# Designing a minibinder against a Nocardioides DUF2314 protein

The target is a DUF2314 domain-containing protein from Nocardioides, and the sequence used here may represent just one domain of it.

Target sequence: MHPSGHNWEGENLKSVVCDHRQVPSNEHGSRDVDFVLGDGEALNREHPRTFEIPSREERERLKPGDLVKLLFEILRPEPEGPFAERMWVEVTEIVGDGYVGSLDNDPQVIRSVRPGGRIEFLPHHVIAIWDDGV

The site centers on the target's strand from Phe83 to Trp88 and the loop leading into it, which carries Glu80, Gly81 and Pro82. Nearby on the target are Lys69, the N-terminal residues His6 and Trp8, and a loop bearing Asn105, Asp106, Gln108 and Val109.

Starting minibinder, 93 residues: QNLYLILPDGSEVEISIPENGKIYISFPNGSELVLNNTEEVLKKLAKGRYFKEVYEEGVKRAEAEGTPEAKERIKNAKESMEELKKQVERLRQ

In silico complex, binder last:
């Protein structure tokens, strides 16, 4: 069961922060990369009341098996189409100050990664952590 | 405002239209599309555009089952799609 709340209440300003570690590896596909991971910390700073994210401590202590939500910003969105896709990623490995994960969703629009695909990310990319509080 | 499309397998597509200028379309597999809440997007939504493939695949799978129960679920899903389109059209008023 996935949490139902949305942390996105303000206007989405374009992301200007790019980290080359945000670029997915080509391990899974023959397709050009069609997304960049959104910076959740930057969005939280810009919209502190309406875009909430897990604490830095929580985002920095993830372990293999944890499920996190990332914002996949579409690089060339169609006019009147979605500009982002929010998807779950299972942490599989801790690498330095960051993580490697496995994409847990089948994307609706993004085509450069598939379920099980390798996603490299940093704590600042994490916009939610799965809590099965049942 | 939350709207729902019931698929033939009983799962849901949820369309959330909060007062923040965005539209969120949440699919049963957990992925979620983020769109701007513009008249052009609402027109496409009223035509079922952003979830057409998921809906059509659901109908196709239920047709392949071929049971009376599956046919009833297809009928219910079609009614849900038509109700969703009507609800979106009312939002455009």
């Amino acid at each position: 069961m996935h949490p139902s709340g949305h942390n996105w209440e303000g206007e989405n300003l374009k992301s200007v922060v790019c980290d080359h570690r945000q670029v997915p590896s080509n391990e899974h596909g023959s397709r050009d990369v069609d997304f960049v991971l959104g910076d959740g910390e930057a969005l939280n700073r810009e919209h502190p009341r309406t875009f909430e994210i897990p604490s830095r401590e929580e985002r920095e202590r993830l372990k293999p098996g944890d499920l996190v939500k990332l914002l996949f910003e579409i690089l060339r969105p169609e006019p009147e189409g979605p500009f982002a896709e929010r998807m779950w990623v299972e942490v599989t490995e801790i690498v330095g100050d960051g993580y490697v994960g496995s994409l847990d969703n089948d994307p609706q629009v993004i085509r450069s990664v598939r379920p099980g695909g390798r996603i490299e990310f940093l704590p600042h990319h994490v916009i939610a952590i799965w809590d099965d509080g049942v | 405002q939350n709207l729902y499309l019931i698929l033939p397998d009983g799962s849901e597509v949820e369309i959330s239209i909060p007062e923040n200028g965005k539209i969120y379309i949440s699919f049963p597999n957990g992925s979620e599309l983020v769109l701007n809440n513009t008249e052009e997007v609402l027109k496409k939504l009223a035509k079922g555009r952003y979830f057409k493939e998921v809906y059509e695949e659901g109908v196709k799978r239920a047709e392949a089952e071929g049971t009376p129960e599956a046919k009833e679920r297809i009928k219910n899903a079609k009614e849900s799609m038509e109700e969703l389109k009507k609800q979106v059209e009312r939002l455009r008023q």

The binder's fourth strand pairs with the target's strand through backbone hydrogen bonds, from Glu32 to target Arg86 and from Val34 to target Phe83 and Ala84. The binder's first helix rests against target Glu80. All structures and outcomes here are computed, with each change judged from a predicted interface and none measured. Every design alters the current lead, the best binder so far, which at first is the starting sequence.

1. Changing glutamate 32 to histidine, in the fourth strand, has a strongly negative predicted effect. Besides pairing with the backbone of target Arg86, Glu32 lies against that arginine and forms a salt bridge with it. With His32, the binder cannot be placed reliably on the target. Histidine has no negative charge, so losing the salt bridge is a likely cause.

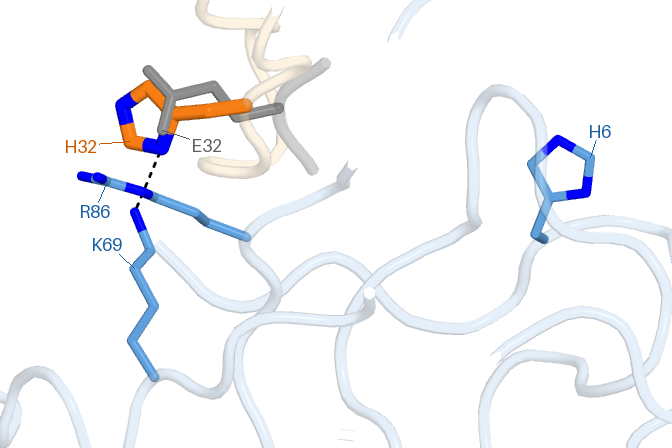
Glutamate 32 to histidine, with the old side chain in gray, the new one in orange, and target His6, Lys69 and Arg86 in blue. These views use one predicted model apiece and draw its polar contacts as dashes; the text goes by what most predictions agree on, which may be fewer bonds.

2. This design changes leucine 33 to valine, asparagine 36 to serine and lysine 44 to leucine, and it greatly underperforms the current lead in silico. Val33 no longer reaches target Val109, and Ser36 only grazes target Phe83. Leu44 gives up a salt bridge with target Glu80 and rests on target Pro82 instead. The binder shifts, losing hydrogen bonds to target Asp106 and Gln108. Any of these losses could contribute.

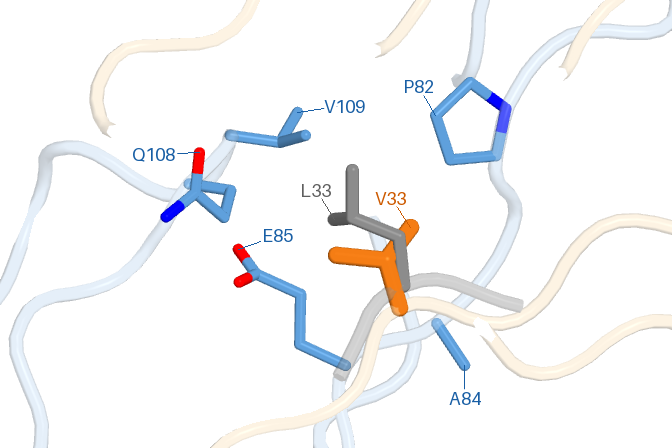
Leucine 33 to valine, beside target Pro82, Glu85, Gln108 and Val109.

3. With leucine 33 to isoleucine, valine 41 to threonine and glutamate 82 to lysine, the predicted effect is neutral. Ile33 keeps target Pro82, Glu85 and Gln108 but loses Val109, while Thr41 still meets target Glu80. Binder position 82, in the third helix, has no lasting target contact in either form. As the binder shifts, its Ser31 trades a hydrogen bond with target Gln108 for one with Glu85. None of the changes is kept.

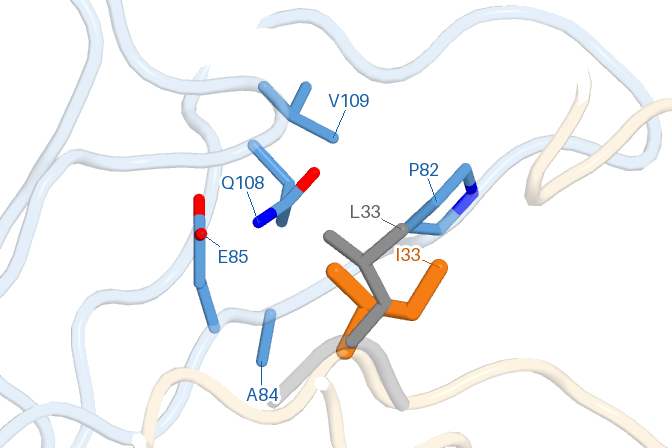
Leucine 33 to isoleucine, with target Pro82, Glu85, Gln108 and Val109.

4. Changing leucine 35 to glycine yields a design that underperforms by a wide margin in silico. Leu35 covers target Gly81 and Pro82, which glycine hardly reaches. The binder moves and loses hydrogen bonds to target Asp106 and Gln108, and new polar contacts with target Glu78 and Glu80 do not compensate. The missing nonpolar side chain probably matters, and glycine's flexibility may also loosen the pairing strand.

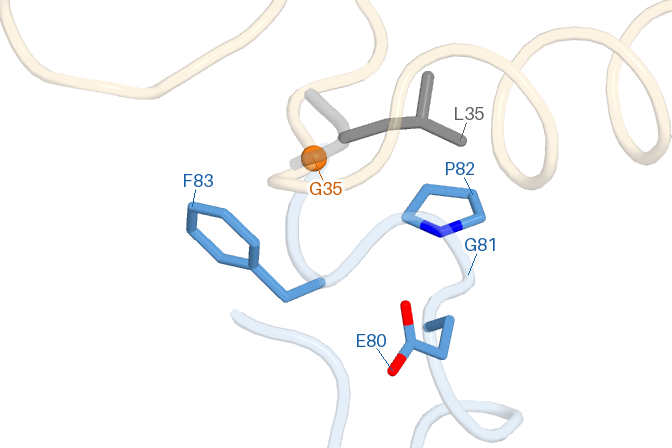
Leucine 35 to glycine, next to target Glu80, Gly81, Pro82 and Phe83.

5. For glutamate 32 to aspartate together with leucine 33 to phenylalanine, the predicted effect is strongly negative. No dependable model of the complex emerges, so only the old contacts offer clues. Aspartate keeps the charge but has less reach toward target Arg86, and phenylalanine may crowd the space Leu33 fills among target Pro82, Glu85, Gln108 and Val109.

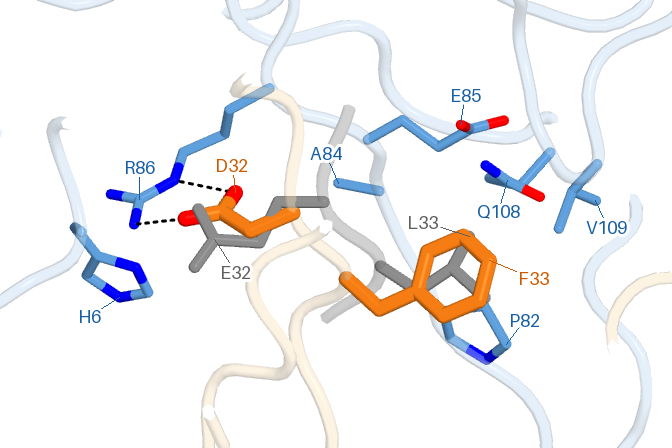
Glutamate 32 to aspartate and leucine 33 to phenylalanine, near target Pro82, Glu85, Arg86 and Gln108.

6. A design combining phenylalanine 27 to aspartate, leucine 33 to phenylalanine and leucine 35 to arginine heavily underperforms in silico. In the current lead, Phe27 of the third strand lies against target Gln108, and both leucines touch target Pro82. The new binder's position is uncertain. Putting charges where nonpolar side chains were packed is plausibly costly, though the effects cannot be separated.

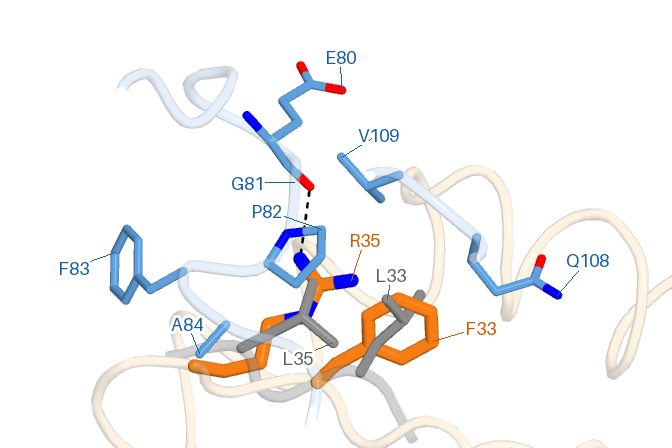
Leucine 33 to phenylalanine and leucine 35 to arginine, with target Gly81, Pro82, Gln108 and Val109.

7. Changing phenylalanine 27 to leucine, glutamate 32 to lysine and valine 34 to tyrosine has a large negative predicted effect. The original residues contact target Gln108 and the target strand, but the new complex is too uncertain to read. Lys32 would put a positive charge beside target Arg86 in place of a salt bridge, which makes it a reasonable, unproven suspect.

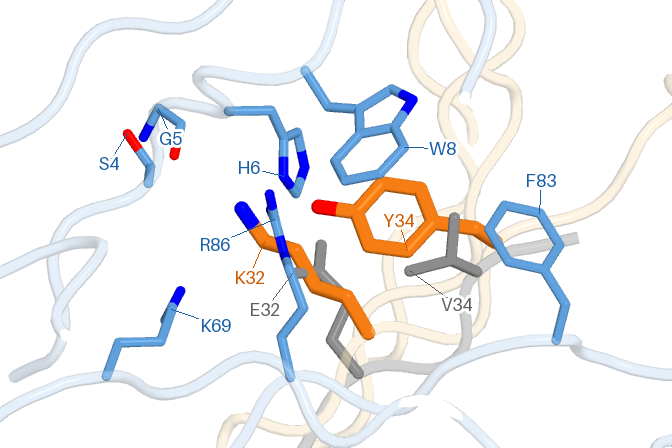
Valine 34 to tyrosine and glutamate 32 to lysine, overlaid on the current lead's pose near target Trp8, Lys69, Phe83 and Arg86.

8. Pairing glutamate 32 to aspartate with valine 34 to glutamate gives a design that greatly underperforms in silico. Val34 ordinarily sits against target Phe83, Ala84 and Arg86, and no trustworthy arrangement is found after the changes. Glutamate might seem a good partner for the arginine, but it favors strands less than valine does and may suit the nonpolar neighbors poorly. Asp32 could share the blame.

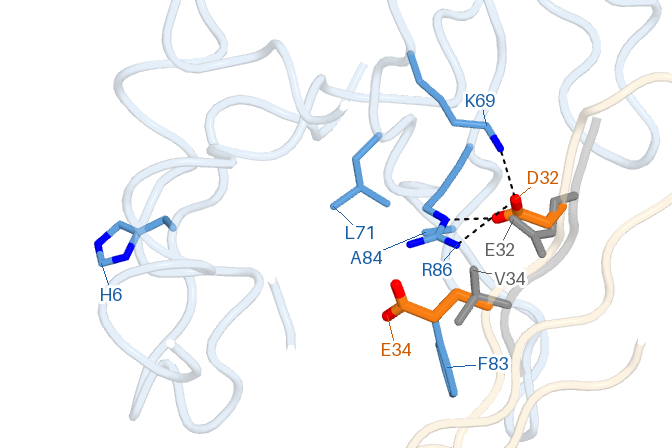
Valine 34 to glutamate and glutamate 32 to aspartate, beside target Lys69, Phe83, Ala84 and Arg86.

9. When glutamate 32 to aspartate accompanies valine 34 to tyrosine, the predicted effect is negative. Strand pairing survives, Asp32 forms salt bridges with target Lys69 and Arg86, and Tyr34 adds contact with target Trp8 and a hydrogen bond to target Arg86. However, the binder shifts, and its Asn29 and Ser31 lose their hydrogen bonds to target Asp106 and Gln108. The local gains may come at the expense of overall fit.

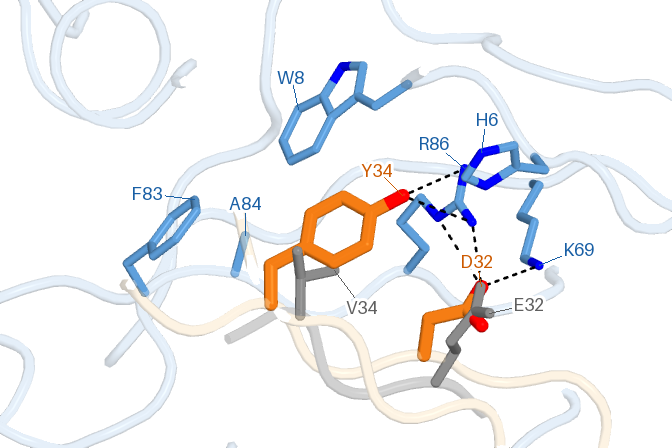
Valine 34 to tyrosine and glutamate 32 to aspartate, with target Trp8, Lys69, Phe83 and Arg86.

10. On its own, leucine 33 to isoleucine performs on a par with the current lead in silico. The binder repositions, with Ile33 still against target Pro82, Glu85 and Gln108 but away from Val109. That last contact therefore seems dispensable when the side chain keeps its size and nonpolar character. The starting sequence remains the current lead.

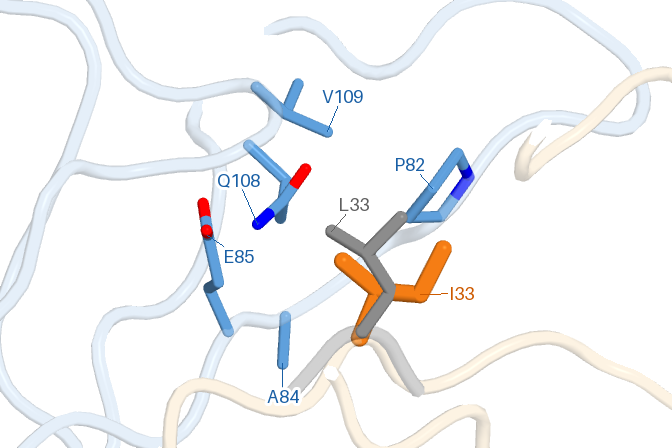
Leucine 33 to isoleucine, among target Pro82, Ala84, Glu85, Gln108 and Val109.

11. Together, serine 16 to valine, valine 34 to alanine and glutamate 40 to alanine leave the prediction essentially unchanged. Ala34 loses contact with target Arg86 but retains the backbone hydrogen bonds to target Phe83 and Ala84, suggesting that pairing matters more here than side-chain bulk. Ala40 still touches target Glu80, and neither Ser16 nor Val16 engages the target consistently. These changes are set aside.

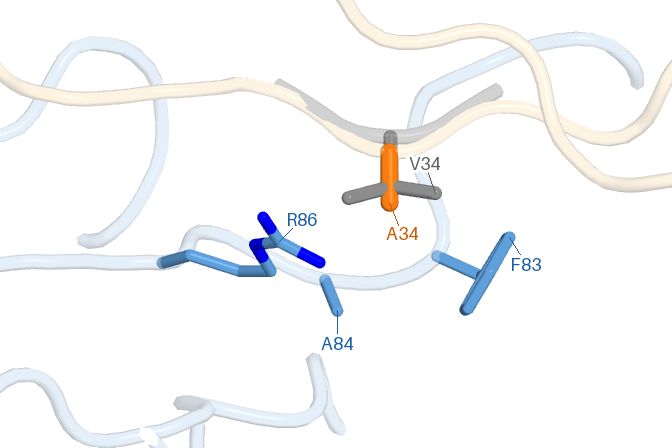
Valine 34 to alanine, opposite target Phe83, Ala84 and Arg86.

12. Changing tyrosine 50 to phenylalanine, in a binder loop, has a positive predicted effect. Removing the hydroxyl removes a hydrogen bond to the backbone of target Glu80, while the ring stays on target Pro82. Binder Lys44 gains a hydrogen bond to the backbone of target Pro79. Perhaps the plain ring lets this region settle more comfortably against the target loop. This design becomes the current lead.

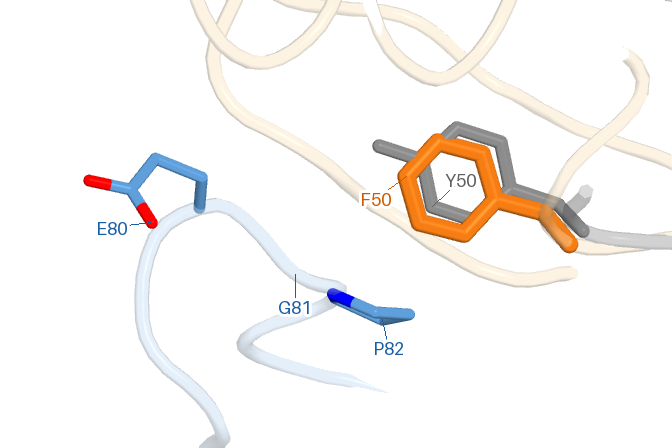
Tyrosine 50 to phenylalanine, near target Glu80, Gly81 and Pro82.

13. The predicted effect of tyrosine 24 to methionine, in the third strand, is neutral. Tyr24 lies against target Trp8 and Arg86 in the current lead, and Met24 does the same, although binder Glu32 loses its packing against that arginine. A flexible nonpolar chain apparently can stand in for the ring. The change is not carried forward.

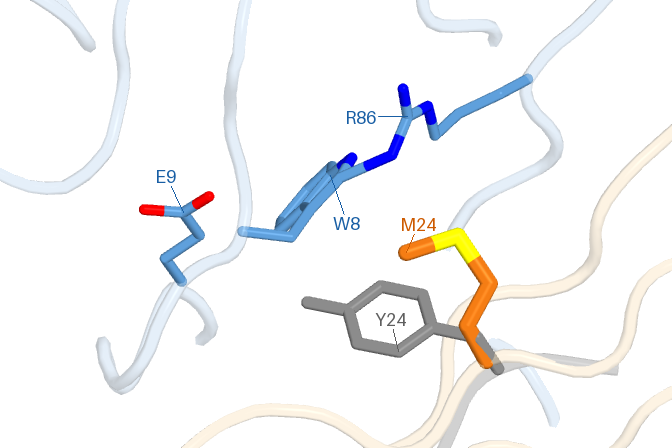
Tyrosine 24 to methionine, with target Trp8, Glu9 and Arg86.

14. A design with tyrosine 24 to phenylalanine, asparagine 29 to aspartate and leucine 35 to phenylalanine outperforms the current lead in silico. Phe24 keeps target Trp8 and Arg86, and Phe35 keeps target Gly81 and Pro82, a surface that may suit a flat ring. Asp29 exchanges a hydrogen bond to target Asp106 for one to Asn105, and the backbone of binder Gly30 gains one to target Trp88. Hydrogen bonds to target Pro79 and Gln108 are lost, as is contact with Val109. No single change can take the credit, and all three enter the current lead.

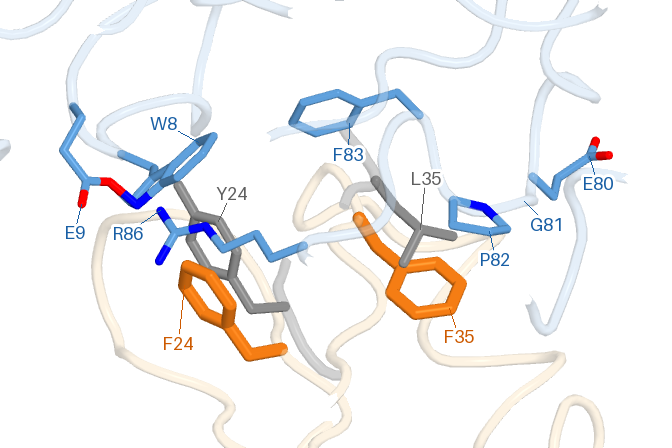
Tyrosine 24 to phenylalanine and leucine 35 to phenylalanine, beside target Trp8, Gly81, Pro82 and Arg86.

15. For lysine 22 to leucine with phenylalanine 51 to valine, the predicted effect is positive. Lys22, in the third strand, touches target Trp8 and Phe83, whereas Leu22 touches only Phe83. An uncharged side chain may be a better neighbor for that ring. Yet no contact is gained, and binder loop position 51 has no persistent target contact before or after, so the cause remains unclear. Both changes are carried forward.

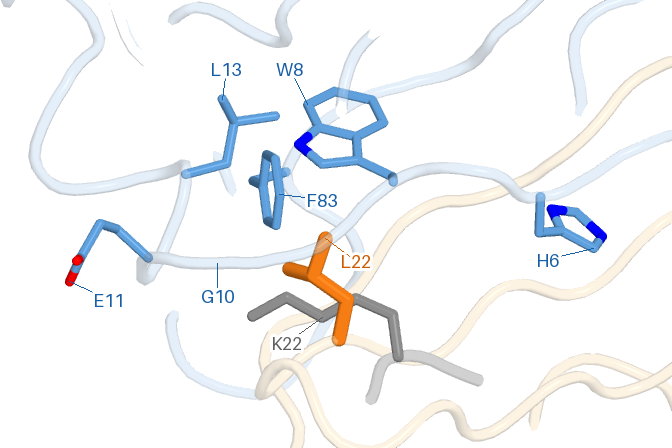
Lysine 22 to leucine, with target His6, Trp8, Leu13 and Phe83.

16. Changing glutamate 14 to lysine, phenylalanine 35 to methionine and glutamate 40 to tyrosine gives a design that underperforms in silico. Lys14 loses a glancing contact with target His6, and Met35 keeps target Pro82 but not Gly81. Tyr40 removes a negative charge near target Glu80 and settles on target Gly81 and Pro82. The binder shifts, and its Val41 leaves target Glu80. The rearranged packing may cost more than the relief of repulsion gains.

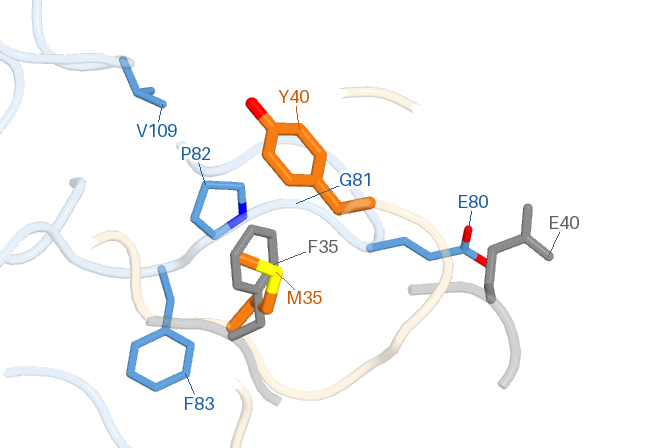
Phenylalanine 35 to methionine and glutamate 40 to tyrosine, near target Glu80, Gly81 and Pro82.

17. Phenylalanine 27 to tyrosine plus aspartate 29 to histidine has a negative predicted effect. Tyr27 still rests on target Gln108, and His29 keeps the backbone hydrogen bond to target Asn105. The visible loss is next door, where binder Gly30 no longer bonds to target Trp88. One or both changes may disturb the turn leading into the pairing strand.

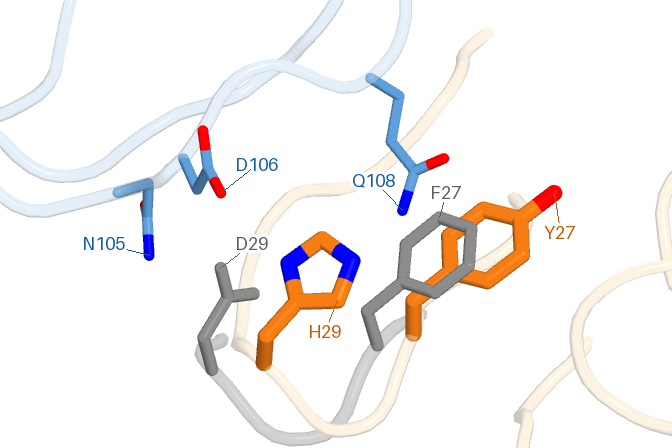
Aspartate 29 to histidine and phenylalanine 27 to tyrosine, with target Asn105, Asp106 and Gln108.

18. With phenylalanine 35 to lysine as its only change, the design greatly underperforms in silico. Lys35 touches target Pro82 and adds a hydrogen bond to the backbone of target Glu80, but no longer covers Gly81. A flexible, charged chain appears to be a poor substitute for a broad nonpolar surface, even when it finds a polar partner.

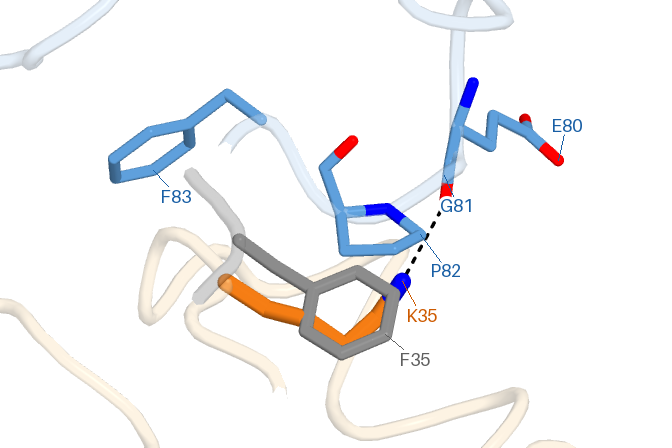
Phenylalanine 35 to lysine, beside target Glu80, Gly81, Pro82 and Phe83.

19. Changing phenylalanine 35 to glycine has a strongly negative predicted effect. The ring's packing against target Gly81 and Pro82 gives way to faint contact with Pro82 and Phe83, and binder Val41 loses target Glu80. As in design 4, the likely lesson is that this position needs nonpolar bulk.

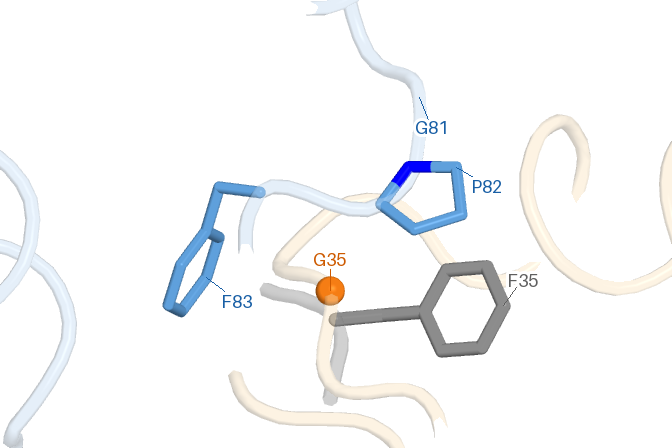
Phenylalanine 35 to glycine, with target Gly81, Pro82 and Phe83.

The best binder overall is design 15, which far outperforms the starting sequence in silico. It carries lysine 22 to leucine, tyrosine 24 to phenylalanine, asparagine 29 to aspartate, leucine 35 to phenylalanine, tyrosine 50 to phenylalanine and phenylalanine 51 to valine.

Final sequence: QNLYLILPDGSEVEISIPENGLIFISFPDGSELVFNNTEEVLKKLAKGRFVKEVYEEGVKRAEAEGTPEAKERIKNAKESMEELKKQVERLRQ

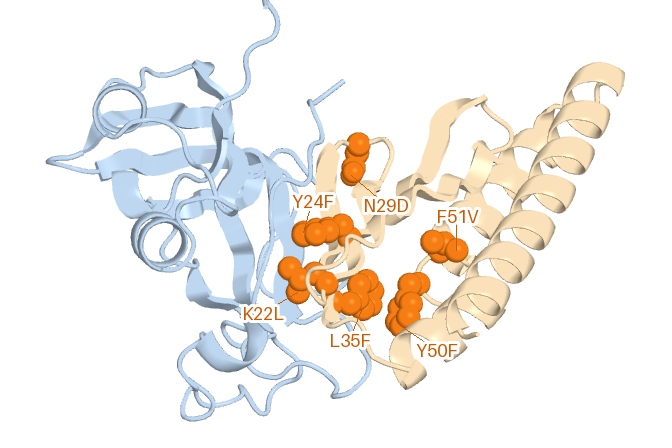
The whole final complex, with the target in pale blue, the binder in pale orange and side chains that differ from the start as orange spheres.

Against this target, the predictions favor a binder strand that pairs with target Phe83, Ala84 and Arg86, with binder positions 32 to 35 at the heart of the interface. Position 32 favors glutamate, which forms salt bridges with target Lys69 and Arg86 in the final model. Every design replacing it fares worse, though only histidine is tested alone. Position 33 accepts leucine or isoleucine, and position 34 suits a small nonpolar residue, valine or alanine. Position 35 favors a substantial nonpolar side chain, leucine or phenylalanine, over target Gly81 and Pro82.

Around that strand, the favored binder sets nonpolar Leu22, Phe24 and Phe27 against target Phe83, Arg86 and Gln108, respectively. The backbone of its Asp29 and Gly30 bonds to target Asn105 and Trp88, and its Lys44 forms a salt bridge with target Glu80. Phenylalanine is preferred to tyrosine at binder position 50, although it is not among the final model's direct contacts.

The predictions most clearly disfavor histidine at binder position 32 and glycine or lysine at 35. Valine or phenylalanine at 33, glutamate or tyrosine at 34, and arginine or methionine at 35 also appear only in underperforming designs, but always alongside other changes. An extra hydrogen bond or salt bridge does not ensure better predicted binding, so each should be weighed against the packing and fit it displaces.